# Side-chain choices in a minibinder against acyl-coenzyme A thioesterase 13

The target is acyl-coenzyme A thioesterase 13 from Protostomia: MSSARNGFNFLKQVVKARTEAKTFDNVLQGIRVISGGEGRCSCEMKVKEDHQNAGGTLHGGVTATLVDMVSTWALMTTGREVPGVSVDLSVSYMKPVRVGEDIVIDADTLKIGKTLAFCSVDIKHKNTGALIAQGKHTKYVG

The starting design is a minibinder of 66 residues: GIVKIKAKSRTARRLARLLQKNGVEVDANAEKTNMEAVIEAALKLPDSPQFDTIAALTFKLEKELQ

In silico complex, binder last:
Amino acid sequence: MSSARNGFNFLKQVVKARTEAKTFDNVLQGIRVISGGEGRCSCEMKVKEDHQNAGGTLHGGVTATLVDMVSTWALMTTGREVPGVSVDLSVSYMKPVRVGEDIVIDADTLKIGKTLAFCSVDIKHKNTGALIAQGKHTKYVG
Amino acid sequence: GIVKIKAKSRTARRLARLLQKNGVEVDANAEKTNMEAVIEAALKLPDSPQFDTIAALTFKLEKELQ
């Protein structure tokens, strides 16, 4: 119990450091880790005006970035020495989300083979549980 | 201060080298690893192109020392 909580605290610190850095990852500033460890990472985020597309809903590129980054954070918790580089990133967009609404991002490491790791990500509306988007991320880890 | 790592395992040796490459003073021949100091040093490097690897190795080293 206490070891799992220590790993969760480190994950929170990694996410904070990464999203506050002066890199592209800053687009996710404000994201919060709600749980993590053992190949999983769950985050929540409020959709803000600087996340929106021209139509006033969550930009599809931000959604893809969430799939990419939250699955990478999940993979980091498996203890794999190198978290890898993306080979395939796919997103199915199911429902729009407006500025001011909250989303939950649940990433899971499905399989780690010798050379490839396979991760899944579900993005849901926090209040209704409705599936907003679903992603897959395949990373080269060999 | 200087970050003390007992760099015996491949994980510990690789992490020590990456921290050094990123400007961290490391004593890689320490008798004991100061895991708190390793974590603090890693978290100061979010702009490093090796940050994700450093973080992953830090996760692994902490697990090895438990």

The site on the target is largely helical. It includes Phe10, Val14, Ala17 and Arg18 near the N-terminus, Thr72, Trp73 and Met76 on a later helix, and adjoining loops. All structures and binding effects described here are computed, not measured.

Each mutant is made from and compared with the reference, the best design so far, which is initially the starting design.

## 1. Position 10

What does alanine in place of Arg10 do in the binder's first helix? The starting design cannot be placed reliably on the target, so the arginine has no known partners.

The change is predicted to be neutral and is set aside. The binding mode stays uncertain, leaving no contacts to interpret.

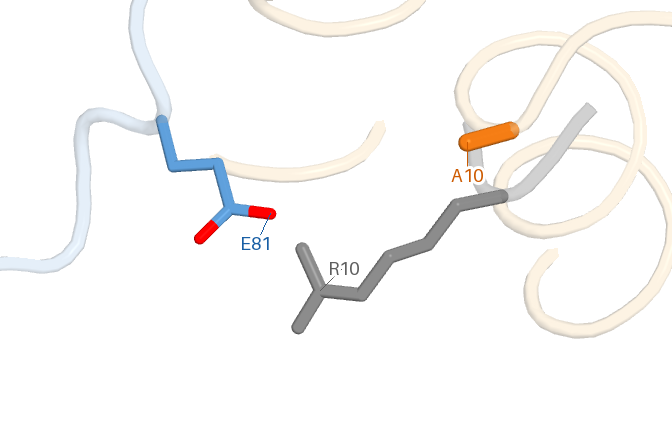
Alanine (orange) in place of binder Arg10 (gray), with target Glu81 (blue). These views use one predicted model apiece and draw its polar contacts as dashes; the text counts only contacts that most of the models share.

## 2. Position 43

How does tyrosine in place of Leu43 fare in the binder's second helix? The leucine's partners are likewise unknown at this stage.

This mutant ranks worse, so leucine stays. It too lacks a dependable placement, and contacts cannot explain the loss.

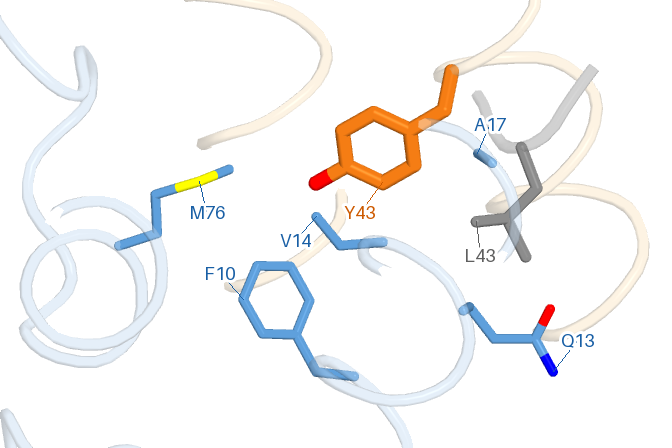
Tyrosine in place of Leu43, with target Phe10, Gln13, Val14, Ala17 and Met76.

## 3. Position 51

Does an added hydroxyl matter, with tyrosine in place of Phe51? This ring, in the binder's third helix, has no contacts assigned yet.

The ranking is about the same, and the reference stands. The tyrosine is modelled against target Ala17 and Arg18, where the hydroxyl seems tolerated without adding much.

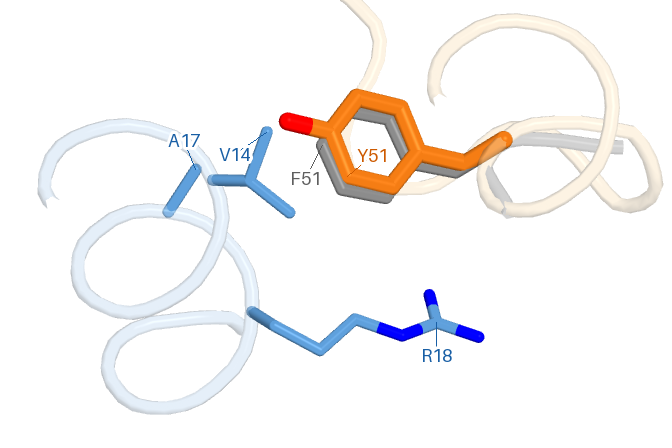
Tyrosine in place of Phe51, with target Val14, Ala17 and Arg18.

## 4. Position 59

What about leucine in place of Phe59, another third-helix ring whose partners are unresolved?

The mutant is predicted to bind better and becomes the reference. Leu59 nestles against target Gly7, Phe10 and Met76. A smaller, more flexible hydrophobic group may fit between these target helices more easily than a rigid ring.

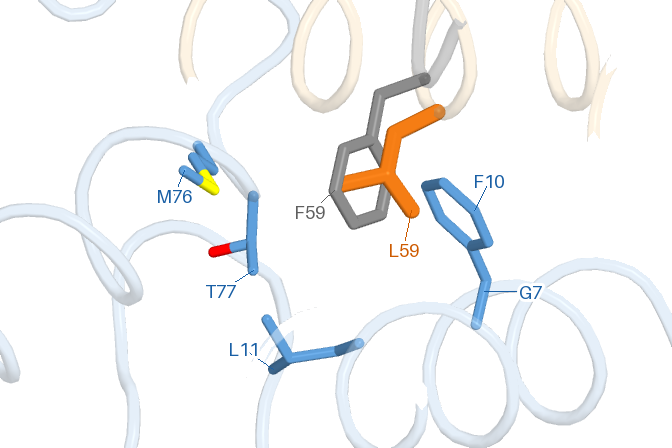
Leucine in place of Phe59, with target Gly7, Phe10, Leu11, Met76 and Thr77.

## 5. Position 58

Next door, binder Thr58 rests against target Phe10. What follows from valine in place of Thr58?

The change is predicted to be helpful and is kept. Valine meets the same ring with nearly the same shape, but carries a methyl where threonine has a hydroxyl. That probably spares the cost of drawing a polar group out of water against a nonpolar surface.

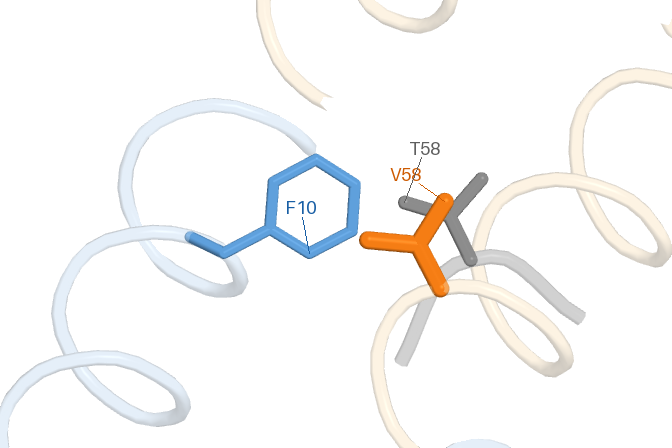
Valine in place of Thr58, with target Phe10.

## 6. Positions 46 and 52

What happens with alanine in place of Pro46 together with tyrosine in place of Asp52? The proline, in a binder loop, touches target Ala17 and hydrogen-bonds through its backbone to Arg18. The aspartate, in the third helix, forms a salt bridge with target Arg18 and contacts Met76 and Pro83.

The pair ranks better, and both changes carry forward. Ala46 preserves the proline's contacts. Tyr52 lies against target Val14, Arg18, Thr72, Trp73 and Met76 and hydrogen-bonds to Trp73. Elsewhere, binder Gln66 reaches target Ser3, while binder Thr11 loses a hydrogen bond to target Glu81. A ring filling space between the target helices plausibly outweighs the lost salt bridge, though neither change is tested alone.

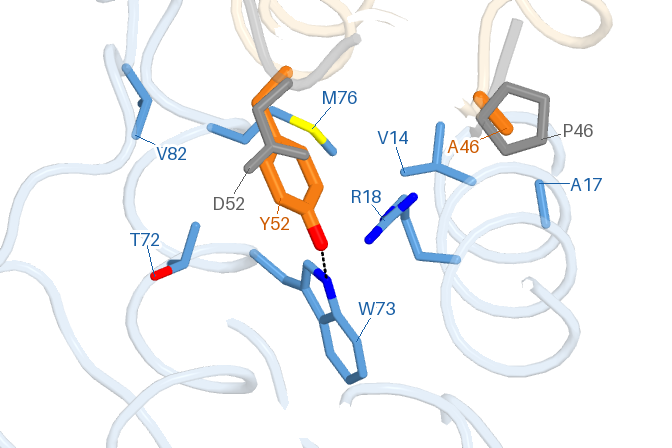
Tyrosine in place of Asp52 and alanine in place of Pro46, with target Val14, Ala17, Arg18, Thr72, Trp73 and Met76.

## 7. Positions 43 and 62

How does tyrosine in place of Leu43 do alongside glutamine in place of Glu62? The leucine now sits against target Phe10, Gln13 and Val14, and the third-helix glutamate against target Asn6.

This mutant is predicted to bind far worse and is dropped. Tyr43 contacts target Gln13 and Ala17 but gives up Phe10 and Val14, while Gln62 only grazes the area around target Asn6. Lost hydrophobic packing is a likely cause, consistent with the earlier tyrosine mutant, although the glutamine may contribute.

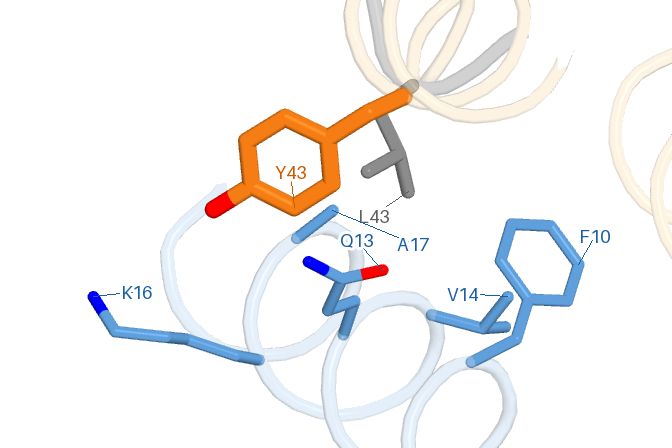
Tyrosine in place of Leu43, with target Phe10, Gln13, Val14, Lys16 and Ala17.

## 8. Position 39

In the binder's second helix, Ile39 leans on target Phe10. What is the effect of lysine in place of Ile39?

It is predicted to be beneficial, giving a new reference. Lys39 still contacts Phe10, while binder Glu62 eases away from target Asn6. Lysine may offer its methylenes to the ring and its charge to water, but the contacts do not clearly explain the gain.

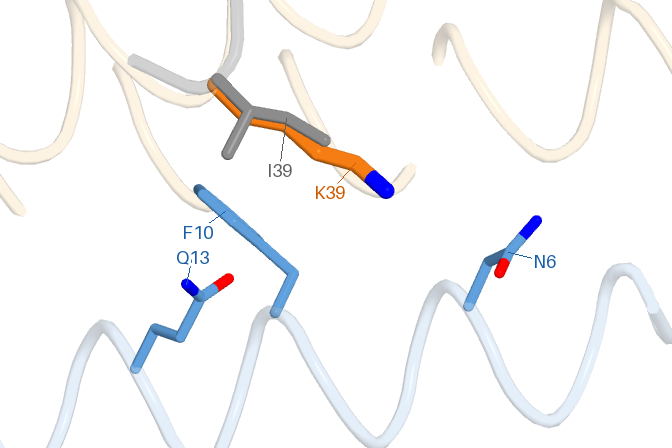
Lysine in place of Ile39, with target Asn6, Phe10 and Gln13.

## 9. Position 63

Binder Lys63, in the third helix, forms a salt bridge with target Glu38. Does arginine in place of Lys63 make a difference?

The mutant ranks about level, and lysine remains. Arginine loses the bridge and only brushes target Thr77, Thr78 and Gly79, suggesting that this ion pair contributes little.

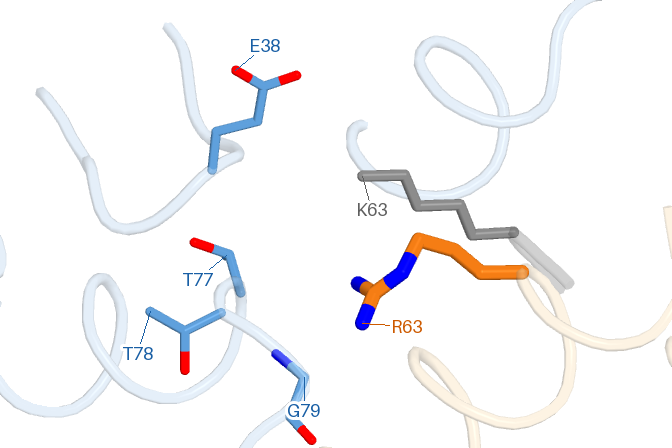
Arginine in place of Lys63, with target Glu38, Thr77, Thr78 and Gly79.

## 10. Position 58

Binder Val58 touches target Phe10. How does a much larger group fare, with tryptophan in place of Val58?

The change is predicted to be harmless, but brings no clear gain and is not adopted. Tryptophan also meets Phe10, and hydrogen bonds appear from binder Lys39 to target Gln13 and from binder Glu62 to target Asn6. Considering threonine too, nonpolar contact seems to matter more here than size.

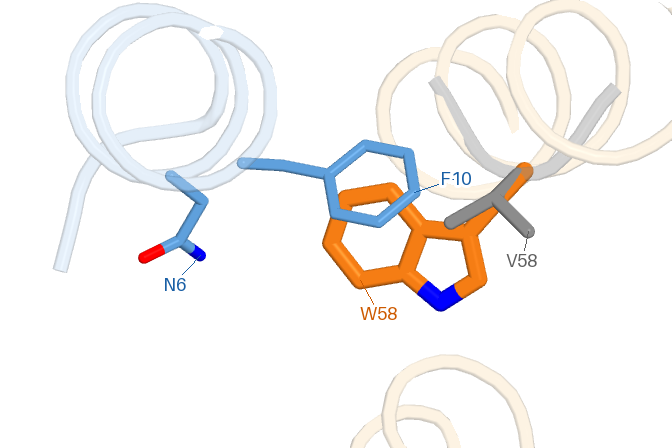
Tryptophan in place of Val58, with target Asn6 and Phe10.

## 11. Positions 43 and 62

What comes of isoleucine in place of Leu43 plus leucine in place of Glu62? Leu43 contacts target Phe10, Gln13 and Val14, whereas Glu62 now only skims target Asn6 and Gly7.

Together they are predicted to be neutral, and neither is kept. Ile43 retains the same partners, and Leu62 settles against target Asn6. Binder Lys39 gains a hydrogen bond to that asparagine, and binder Ala42 and Leu59 reach target Phe10 and Thr77, respectively. Isoleucine apparently preserves the aliphatic fit, while the extra contacts bring no evident advantage.

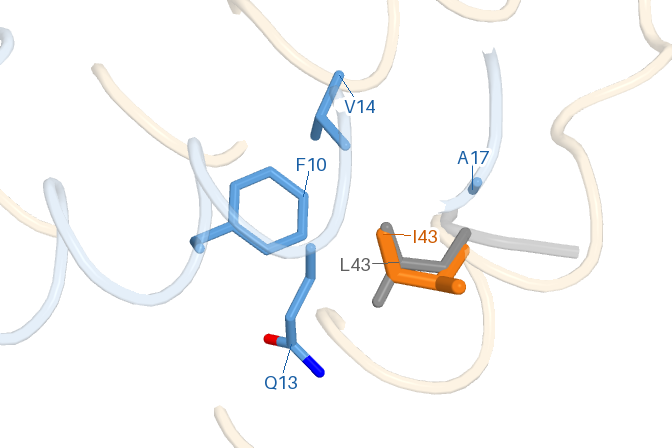
Isoleucine in place of Leu43, with target Phe10, Gln13, Val14 and Ala17.

## 12. Position 46

How does the binder's loop respond to leucine in place of Ala46? The alanine touches target Ala17, and its backbone hydrogen-bonds to target Arg18.

The mutant ranks worse, so alanine is retained. Leucine keeps both interactions and adds packing against Arg18, while binder Leu59 and Glu62 gain contact with target Thr77 and Asn6, respectively. However, binder Tyr52 loses target Val14, so bulk in the loop may disturb the neighboring fit.

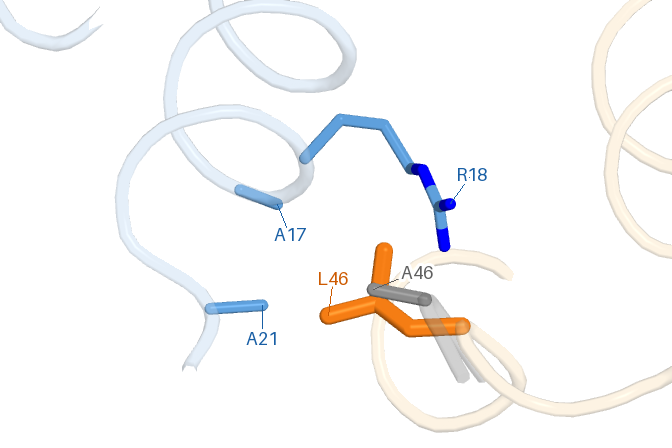
Leucine in place of Ala46, with target Ala17, Arg18 and Ala21.

## 13. Position 47

In the same loop, Asp47 forms a salt bridge with target Arg18. What does reversing the charge do, with lysine in place of Asp47?

This mutant is predicted to bind better and takes over as the reference. The bridge disappears, Lys47 makes only glancing contact with target Arg18, Ala21, Lys22 and Thr23, and binder Ala55 loses target Phe10. These contacts do not account for the improvement, but the bridge appears dispensable.

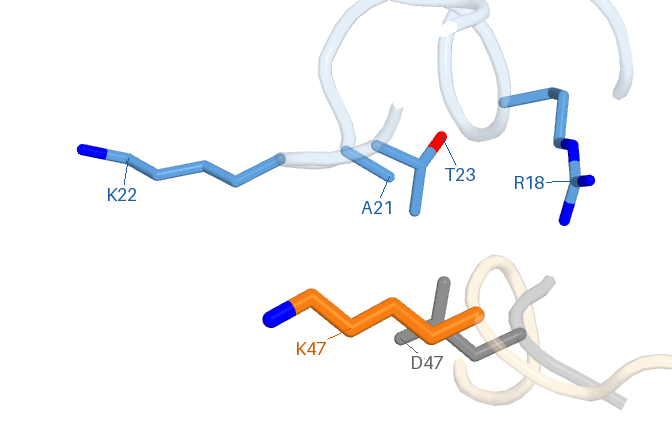
Lysine in place of Asp47, with target Arg18, Ala21, Lys22 and Thr23.

## 14. Position 51

Binder Phe51 now lies against target Val14 and Arg18. What should we expect from glutamate in place of Phe51?

The change is predicted to be strongly deleterious and is discarded. Glutamate forms a salt bridge with Arg18 but loses the ring's packing. New contacts from binder Ala42 and Ala55 to target Phe10, and from binder Glu62 to target Asn6, do not compensate. Since tyrosine is tolerated in the starting design, this position probably needs a broad nonpolar surface.

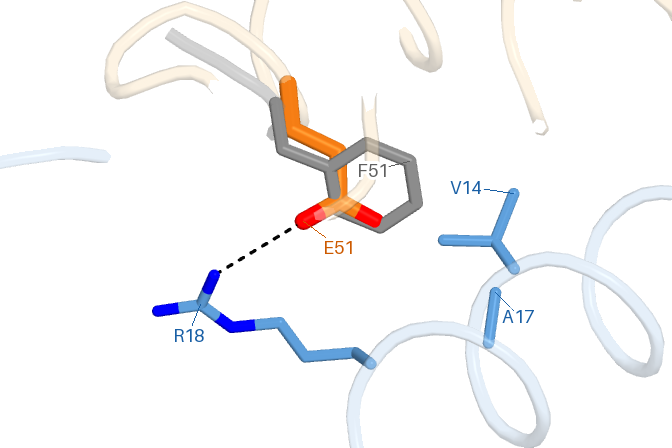
Glutamate in place of Phe51, with target Val14, Ala17 and Arg18.

## 15. Position 46

And glutamate in place of Ala46, the loop residue that contacts target Ala17 and bonds through its backbone to target Arg18?

The mutant is predicted to bind worse, leaving the reference unchanged. Both interactions persist, and binder Lys47 and Ala55 pick up target Ala21 and Phe10, respectively, but no salt bridge forms with Arg18. As with leucine, a longer side chain may suit this spot poorly, and an unpaired charge could add to the cost.

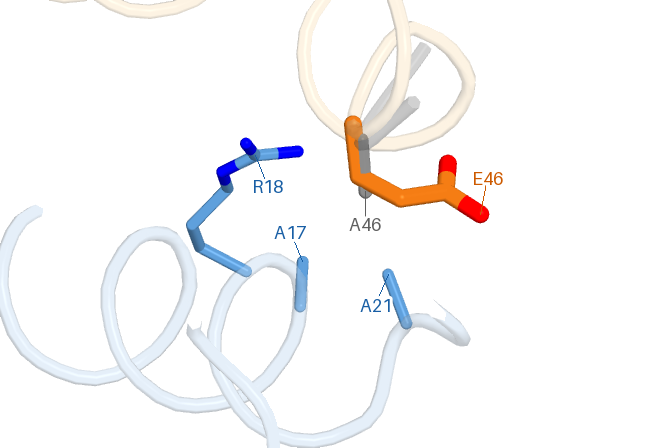
Glutamate in place of Ala46, with target Ala17, Arg18 and Ala21.

## 16. Position 66

At the binder's C-terminus, Gln66 touches target Ser3. Does a shorter amide matter, with asparagine in place of Gln66?

The two rank about equally, and glutamine stays. Asparagine keeps the contact and adds a hydrogen bond to Ser3, which at a chain end may be worth little more than a bond to water.

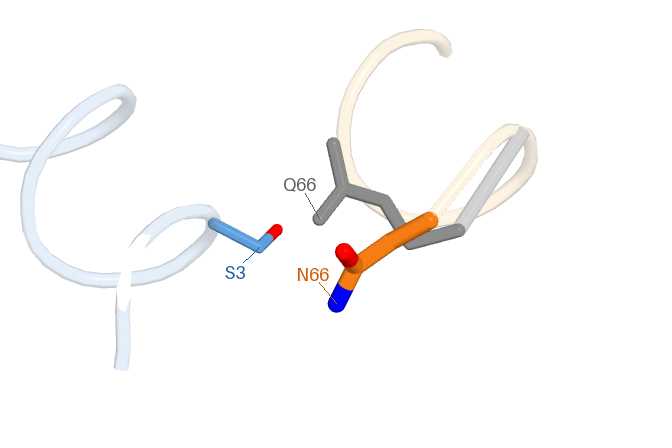
Asparagine in place of Gln66, with target Ser3.

## What the target wants

The best design overall is mutant 13: GIVKIKAKSRTARRLARLLQKNGVEVDANAEKTNMEAVKEAALKLAKSPQFYTIAALVLKLEKELQ

It carries Lys39, Ala46, Lys47, Tyr52, Val58 and Leu59, ranks far better than the start, and has a confidently predicted interface.

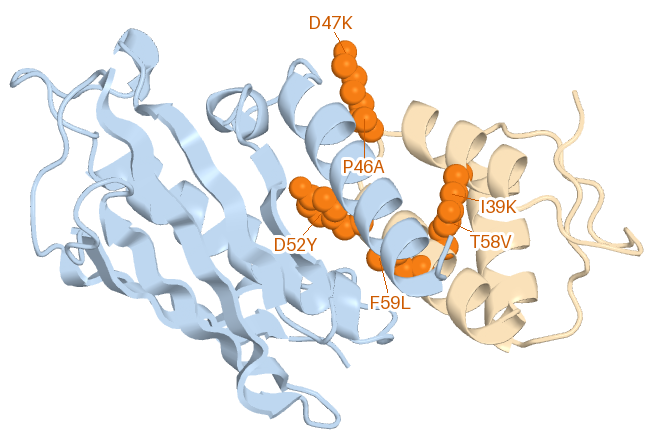
The whole final complex, with the target pale blue, the binder pale orange and side chains that differ from the start as orange spheres.

The predictions favor nonpolar cover around target Phe10, Val14 and Met76. On the binder, that means leucine at 59, a hydrophobic residue at 58, where valine suffices, and leucine or perhaps isoleucine at 43. They also favor an aromatic ring at 51 and, as a pair, Tyr52 reaching target Trp73 and a compact Ala46 whose backbone bonds to target Arg18.

Lysines are preferred at binder positions 39 and 47, for less certain reasons. Binder Arg14 and Leu57 also meet target Glu81, and binder Lys60 meets target Gly79, but their importance is untested.

The predictions disfavor tyrosine at binder position 43, leucine or glutamate at 46, and especially glutamate at 51, where a salt bridge to target Arg18 comes at the expense of hydrophobic packing.